A phenylalanine on a helix of bacterial large ribosomal subunit protein uL23 marks the site approached in this run, along with a neighbouring isoleucine, a proline-bearing strand and the C-terminal loop. The binder was a 112-residue nanobody, numbered here sequentially along its chain. Nothing was made or assayed, so all structures and effects on binding are computed.

Target: MKDPRDIIKRPIITERTAGMMNDLKYVFEVDIRSNKVEVKKAIEAIFNVKVSNVNTLRVPAKPKRYGRHSGYTSEWKKAFVTLSKDSKPLEFFETV

Starting nanobody: EVQLVESGGGLVQAGGSLRLSCVASGITLGNYPLAWYRQPPGNERDWVATIFYNLRSYADSVKGRFTVSRDNAKNTLYLQMNSLEPEDTATYYCWDEDRNIWGQGTLVTVSS

Backbone model:
């Protein structure tokens, strides 16, 4: 089994995604090559929760400038993870 | 060469508080899921809490009483334990799932 860290890279926390947490829905950056089943298993292993649904979308590479150089952002994958109604919610905190 | 070292355990009365620490060496904790487990005497290890970035999850038995946190500058994972009960008596371990590495554990004894 692939290490859950290799699949789930970071949470995506914005005002919009924080509002989704009330509906047990959470957004993550995930490995571009991962599928929905791998994402589900990884989140369940990391947080010991129950996942009912995963949707993914790919965020395309964008042009980007690095000082006097130019290039592209890396393509990445966003996952929308919904926990089962019976699952424990994930708790969000801000650093004190 | 990667090590996790727990500390902060001891004897405490019921209703009391302790803060456990887990110091990592050979790795940087900031970007990886980390967890606390506990093993009550004569029982299997039970999951307690997980932290990943700004998200936390807790076992039902400790929710509202325990808080997991991280200080990346000190490369240290914490478990703040409040309102301790005798059932919280266990050896507490921190866990790096990525590397399948456990610390040696720190004993917490809660007396009534």

At the outset, CDR2 made most of the contacts, spreading over the target's F47, P11 and the loop from L90 to F93. CDR1 and CDR3 met the target's helical R5. Each round mutated the incumbent, the best design so far, and was compared with it.

Round 1 combined Y to N at position 32 with L to F at position 55, and predicted affinity was far lower. In CDR1, Y32 had hydrogen-bonded to the target's R5, while in CDR2, L55 had sat among the target's P11, F28, F47, L90 and F92. The variant could not be placed reliably, leaving the cause open.

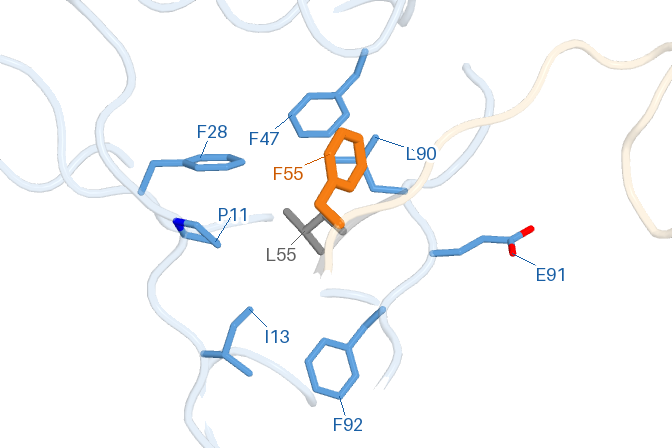
L to F at position 55, overlaid on the earlier pose near P11, F28, F47 and F92, with the old side chain gray, the new one orange and target residues blue. The close-ups each come from a single predicted structure, whose polar contacts are dashed; a bond that most other predictions lack is treated as absent in the text.

Round 2 tried three CDR2 mutations, L to W at position 55, S to T at 57 and Y to F at 58, a set predicted to be severely damaging. S57 had hydrogen-bonded to the target's F47 backbone, and Y58 had leaned on its E91. No dependable pose emerged. Tryptophan may have overfilled the hydrophobic patch, or threonine crowded the hydrogen bond.

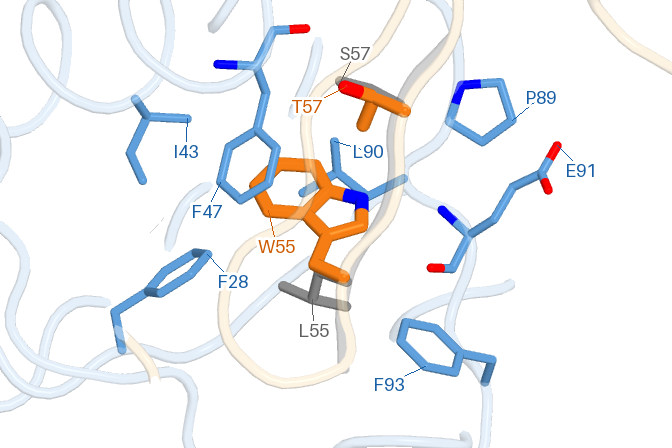
L to W at position 55 and S to T at 57, overlaid on the earlier pose near target F28, F47 and L90.

Y to N at position 32 returned in round 3 with N to F at position 54, and predicted affinity was lower. The binder's N54 had held the target's F93 backbone through both its main chain and its side chain. Phenylalanine cannot supply the latter hydrogen bond, a possible cost, though the new pose was too uncertain to tell.

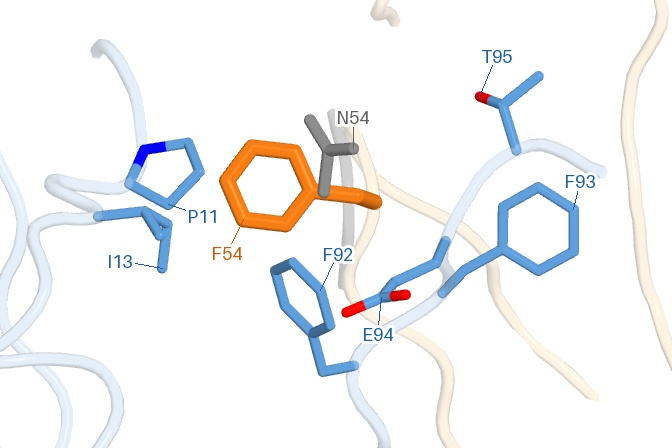
N to F at position 54, beside target F92, F93 and E94.

Round 4 brought Y to H at position 32, L to F at 55 and E to K at 97, which together were predicted to be advantageous. F55 kept all the leucine's partners and also reached the target's I13, M21 and Y26. In CDR3, K97 settled against the target's A45 and I46, which the glutamate had only grazed. H32 made no stable contact, and the binder's D98 lost its salt bridge to R5, while its F52 traded the target's R10 for I46. Fuller hydrophobic packing plausibly outweighed the losses, but F55 had also appeared in round 1, so its companions evidently mattered. All three mutations entered the incumbent.

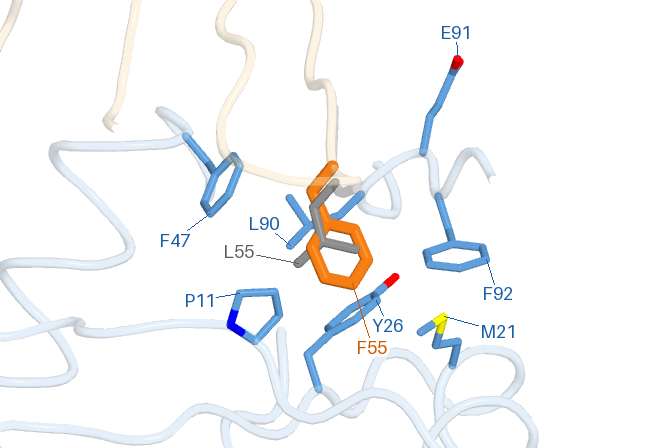
L to F at position 55, among target P11, M21, Y26, F47 and F92.

In round 5, R to W at position 56 and N to E at position 100 left predicted affinity much lower. The binder's R56 had paired backbones with the target's E91 and lain across E91 and F93, whereas N100 in CDR3 had no lasting contact. That casts suspicion on the tryptophan, although no reliable pose was found.

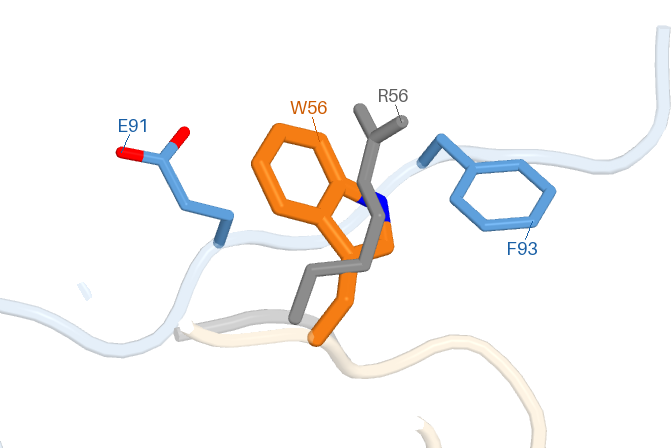
R to W at position 56, next to target E91 and F93.

T to Y at position 50 and R to K at position 56, in round 6, were predicted to be strongly damaging. The small T50 of CDR2 had hydrogen-bonded to the target's I46 backbone, a spacing tyrosine probably could not keep. Lysine retained the charge at 56 but lacked arginine's flat guanidinium. The pose was too doubtful to separate these effects.

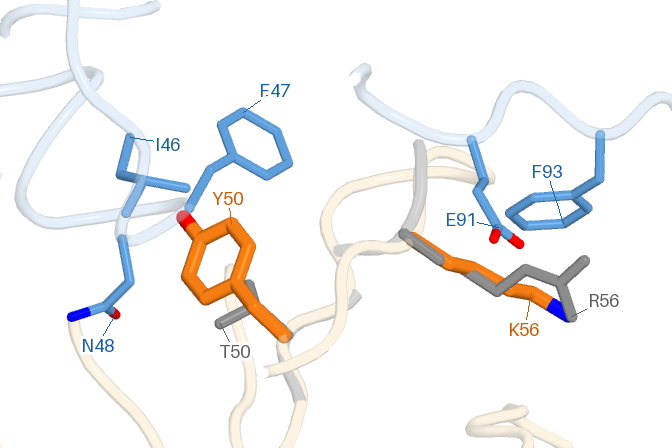
T to Y at position 50 and R to K at 56, overlaid on the earlier pose near target I46, E91 and F93.

Round 7 paired P to K at position 33 with R to I at position 56, and predicted affinity fell steeply. P33 in CDR1 had rested on the target's I46. With no credible pose, one can only infer that lysine suited that nonpolar contact poorly, or that isoleucine was too short to span the target's E91 and F93.

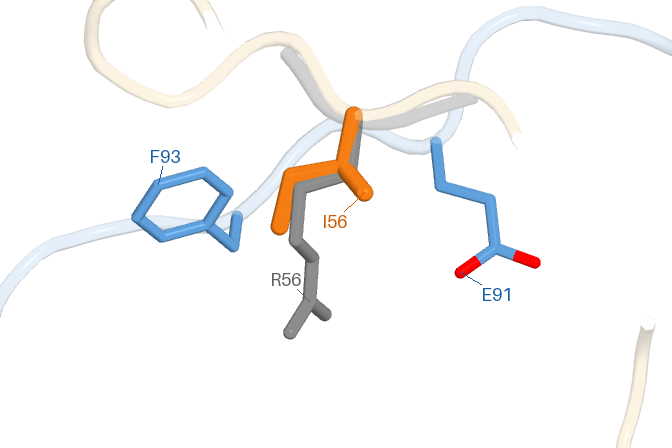
R to I at position 56, overlaid on the earlier pose near target E91 and F93.

For round 8, F to L at position 52 and S to Y at position 57 gave a far lower predicted affinity. The F52 ring of CDR2 had bridged the target's I8, I46 and F47. Leucine may have underfilled that space, while tyrosine put bulk where serine had approached the target's backbone. Neither idea could be checked in so uncertain a model.

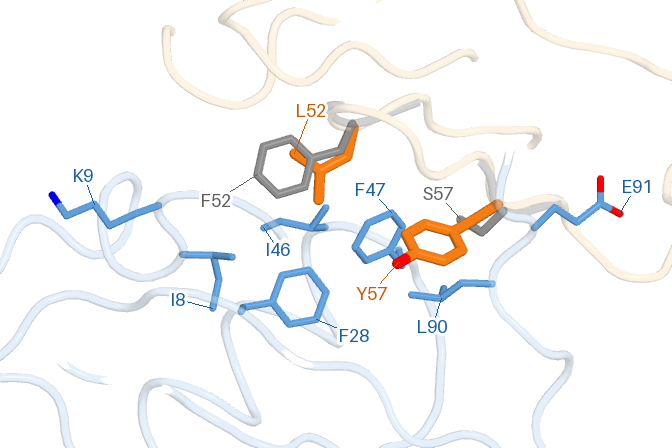
F to L at position 52 and S to Y at 57, overlaid on the earlier pose near target I8, I46 and F47.

Round 9 made H to N at position 32 and Y to F at position 58, and predicted affinity was higher. Neither residue at 32 held the target steadily, and F58 merely brushed the target's K88 and E91, much as tyrosine had brushed E91. These contacts do not explain the gain. Both mutations had appeared in damaging combinations earlier, and both were now carried forward.

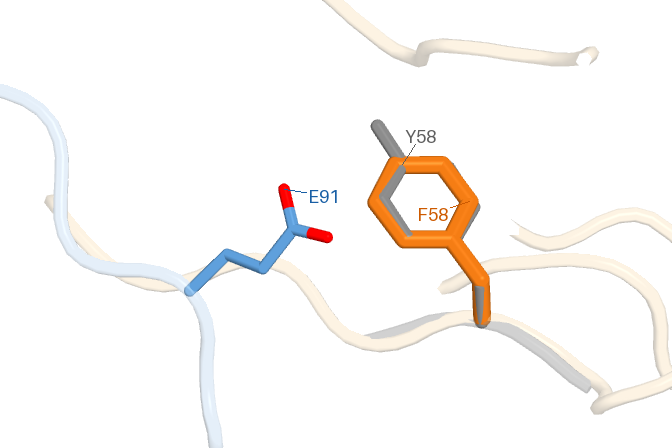
Y to F at position 58, near target E91.

With R to E at position 56 and S to N at position 57, round 10 was predicted to be very damaging. The incumbent's R56 by then formed a salt bridge with the target's E91, so glutamate would be expected to turn attraction into repulsion. Asparagine also enlarged the residue facing the target's F47. No trustworthy pose resulted.

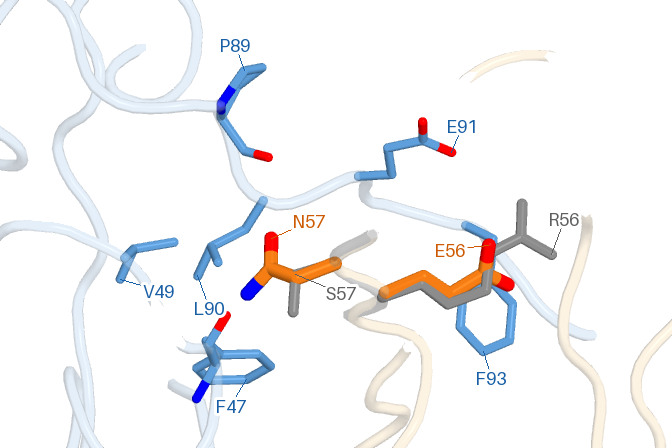
R to E at position 56 and S to N at 57, overlaid on the earlier pose near target F47, E91 and F93.

Round 11 changed S to L at position 57 and D to E at position 98, and predicted affinity was much lower. Leucine had no hydroxyl for the target's F47 backbone. The binder's D98 had touched the target's R5 and hydrogen-bonded to it through its main chain, which glutamate could in principle also do. Position 57 seemed the likelier culprit, but the pose was unresolved.

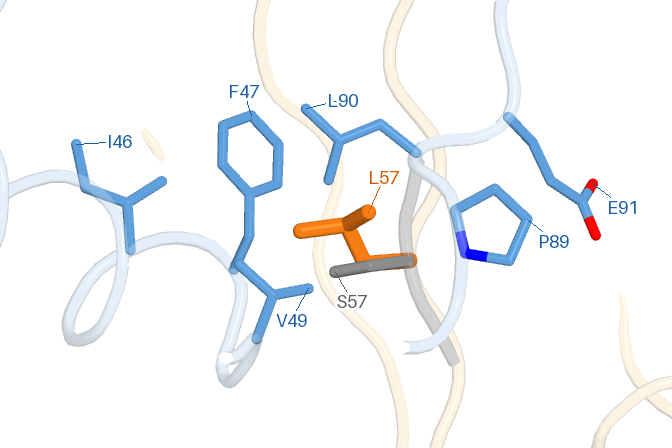
S to L at position 57, overlaid on the earlier pose near target I46, F47 and L90.

In round 12, Y to F at position 53 with F to V at position 55 was predicted to be heavily damaging. In CDR2, F53 kept the tyrosine's contacts with the target's R10 and P11. V55, however, lost the target's I13, M21, Y26 and F28, and the binder's N54 came away from F92. A restored salt bridge from D98 to the target's R5 came with an approach to its like-charged D3. The underfilled hydrophobic patch was the most likely explanation.

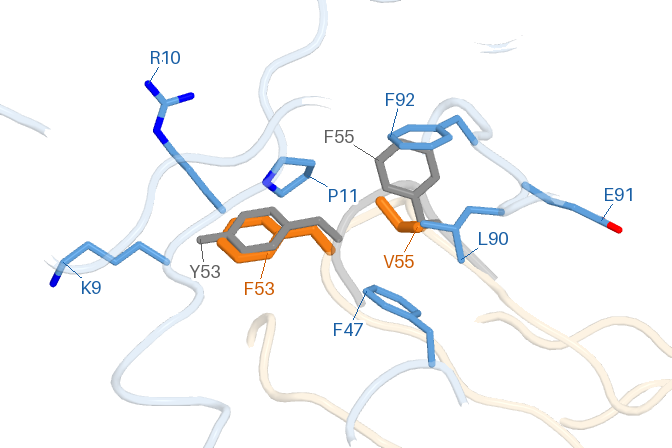
F to V at position 55 and Y to F at 53, with target R10, P11, F47 and F92.

Round 13 put Y to H at position 53 alongside F to W at position 55, and predicted affinity dropped sharply. Histidine offered a smaller, more polar ring to the target's R10 and P11. As in round 2, a design with W55 had no convincing pose, suggesting a size limit in the space phenylalanine had filled.

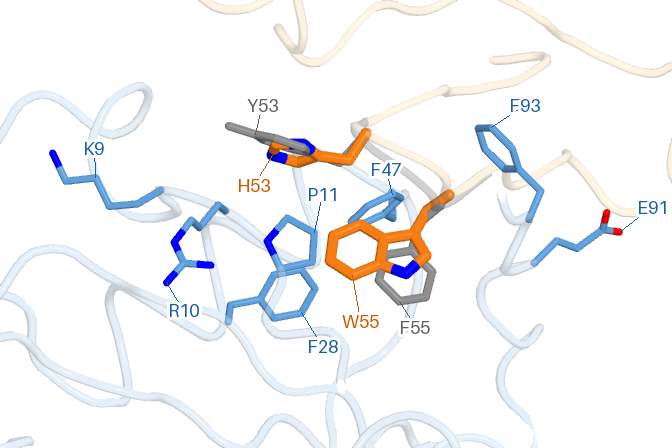
F to W at position 55 and Y to H at 53, overlaid on the earlier pose near target R10, P11, F28 and F47.

F to W at position 52 and A to E at position 59 followed in round 14, with far lower predicted affinity. The binder's A59, at the end of CDR2, had only skimmed the target's K88. Tryptophan may have been too large for the space between the target's I8, I46 and F47, though the variant could not be positioned with confidence.

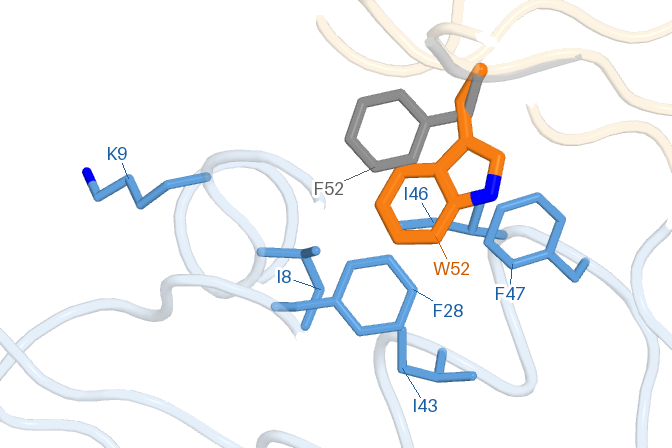
F to W at position 52, overlaid on the earlier pose near target I8, I46 and F47.

Round 15 joined Y to F at position 53 to K to M at position 97, a pair predicted to be advantageous. F53 added the target's R5 and K9 to R10 and P11, while the nonpolar M97 kept I46 and let go of A45. The binder's N32 gained a hydrogen bond to R5, and its P33 and F52 also closed on that arginine. The snugger fit around R5 may explain the gain, though neither mutation was tested alone. This became the incumbent.

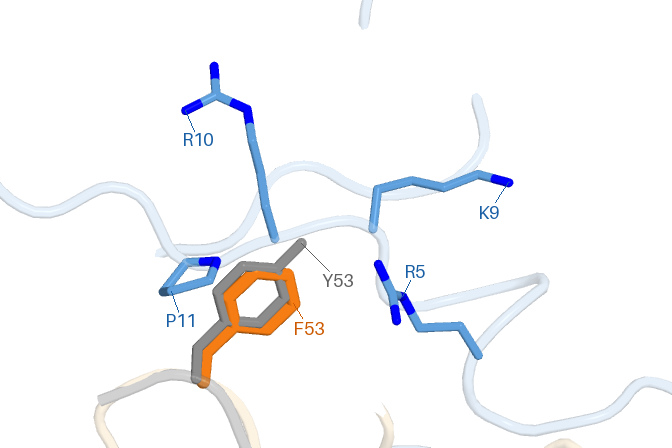
Y to F at position 53, against target R5, K9, R10 and P11.

In round 16, N to D at position 31 and D to S at position 98 made predicted affinity far lower. N31 in CDR1 had scarcely reached the target's R5, whereas D98 had lain against it. Removing that acid may have loosened the arrangement around the arginine, but no firm pose was available to show it.

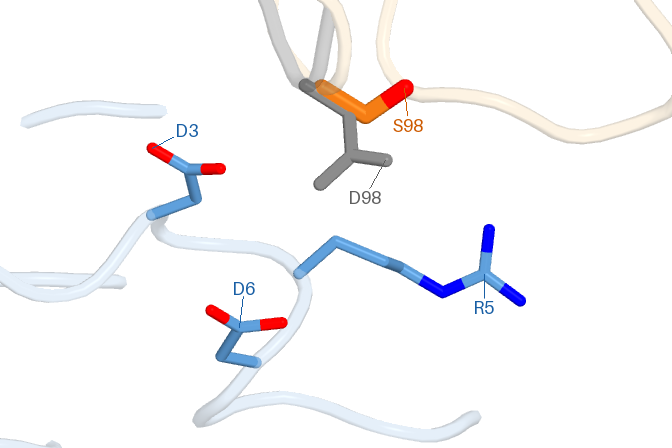
D to S at position 98, overlaid on the earlier pose near target D3, R5 and D6.

Round 17 introduced I to F at position 51 and R to F at position 56, and was predicted to be severely damaging. Both original CDR2 residues had rested on the target's F93, and R56 had also paired with E91. Two rings there may have crowded the loop while forfeiting the salt bridge. The pose was again unreliable.

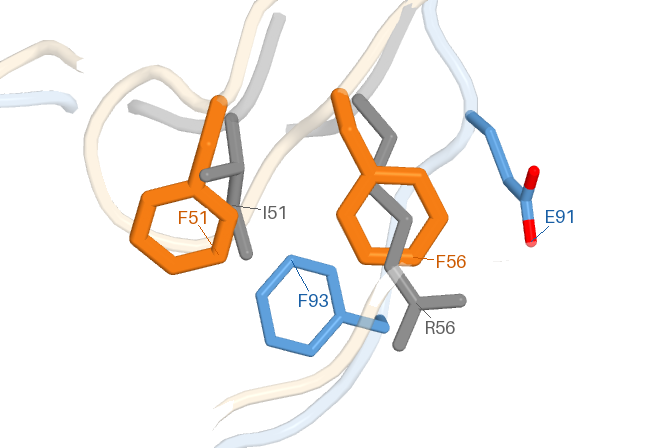
I to F at position 51 and R to F at 56, overlaid on the earlier pose near target E91 and F93.

The best design was therefore that of round 15, with a confidently modelled interface and a predicted affinity far higher than at the start. It carried N32, F53, F55, F58 and M97.

Final nanobody: EVQLVESGGGLVQAGGSLRLSCVASGITLGNNPLAWYRQPPGNERDWVATIFFNFRSFADSVKGRFTVSRDNAKNTLYLQMNSLEPEDTATYYCWDMDRNIWGQGTLVTVSS

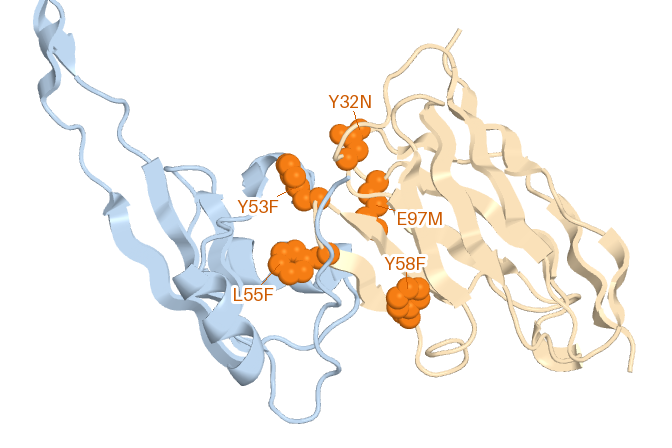
The final complex, with the target pale blue, the binder pale orange and side chains that differ from the start as orange spheres.

The predictions favor a binder whose CDR2 presents well-sized aromatic rings: F55 in the target's hydrophobic patch around P11, F28, F47 and F92, F52 against I8, I46 and F47, and F53 over K9, R10 and P11. Small polar side chains at binder positions 50, 54 and 57 hydrogen-bond to the target's backbone at I46, F93 and F47, respectively. The target's E91 and F93 are matched by arginine at 56, with I51 alongside, and its I46 by the nonpolar P33 and M97. Its R5 is best surrounded by the binder's N32, P33, F52, F53 and D98.

Because mutations always came in groups, the cautions are inferences. The predictions argue against valine or tryptophan at binder position 55, resizing F52, enlarging T50, N54 or S57, and replacing R56, even with lysine.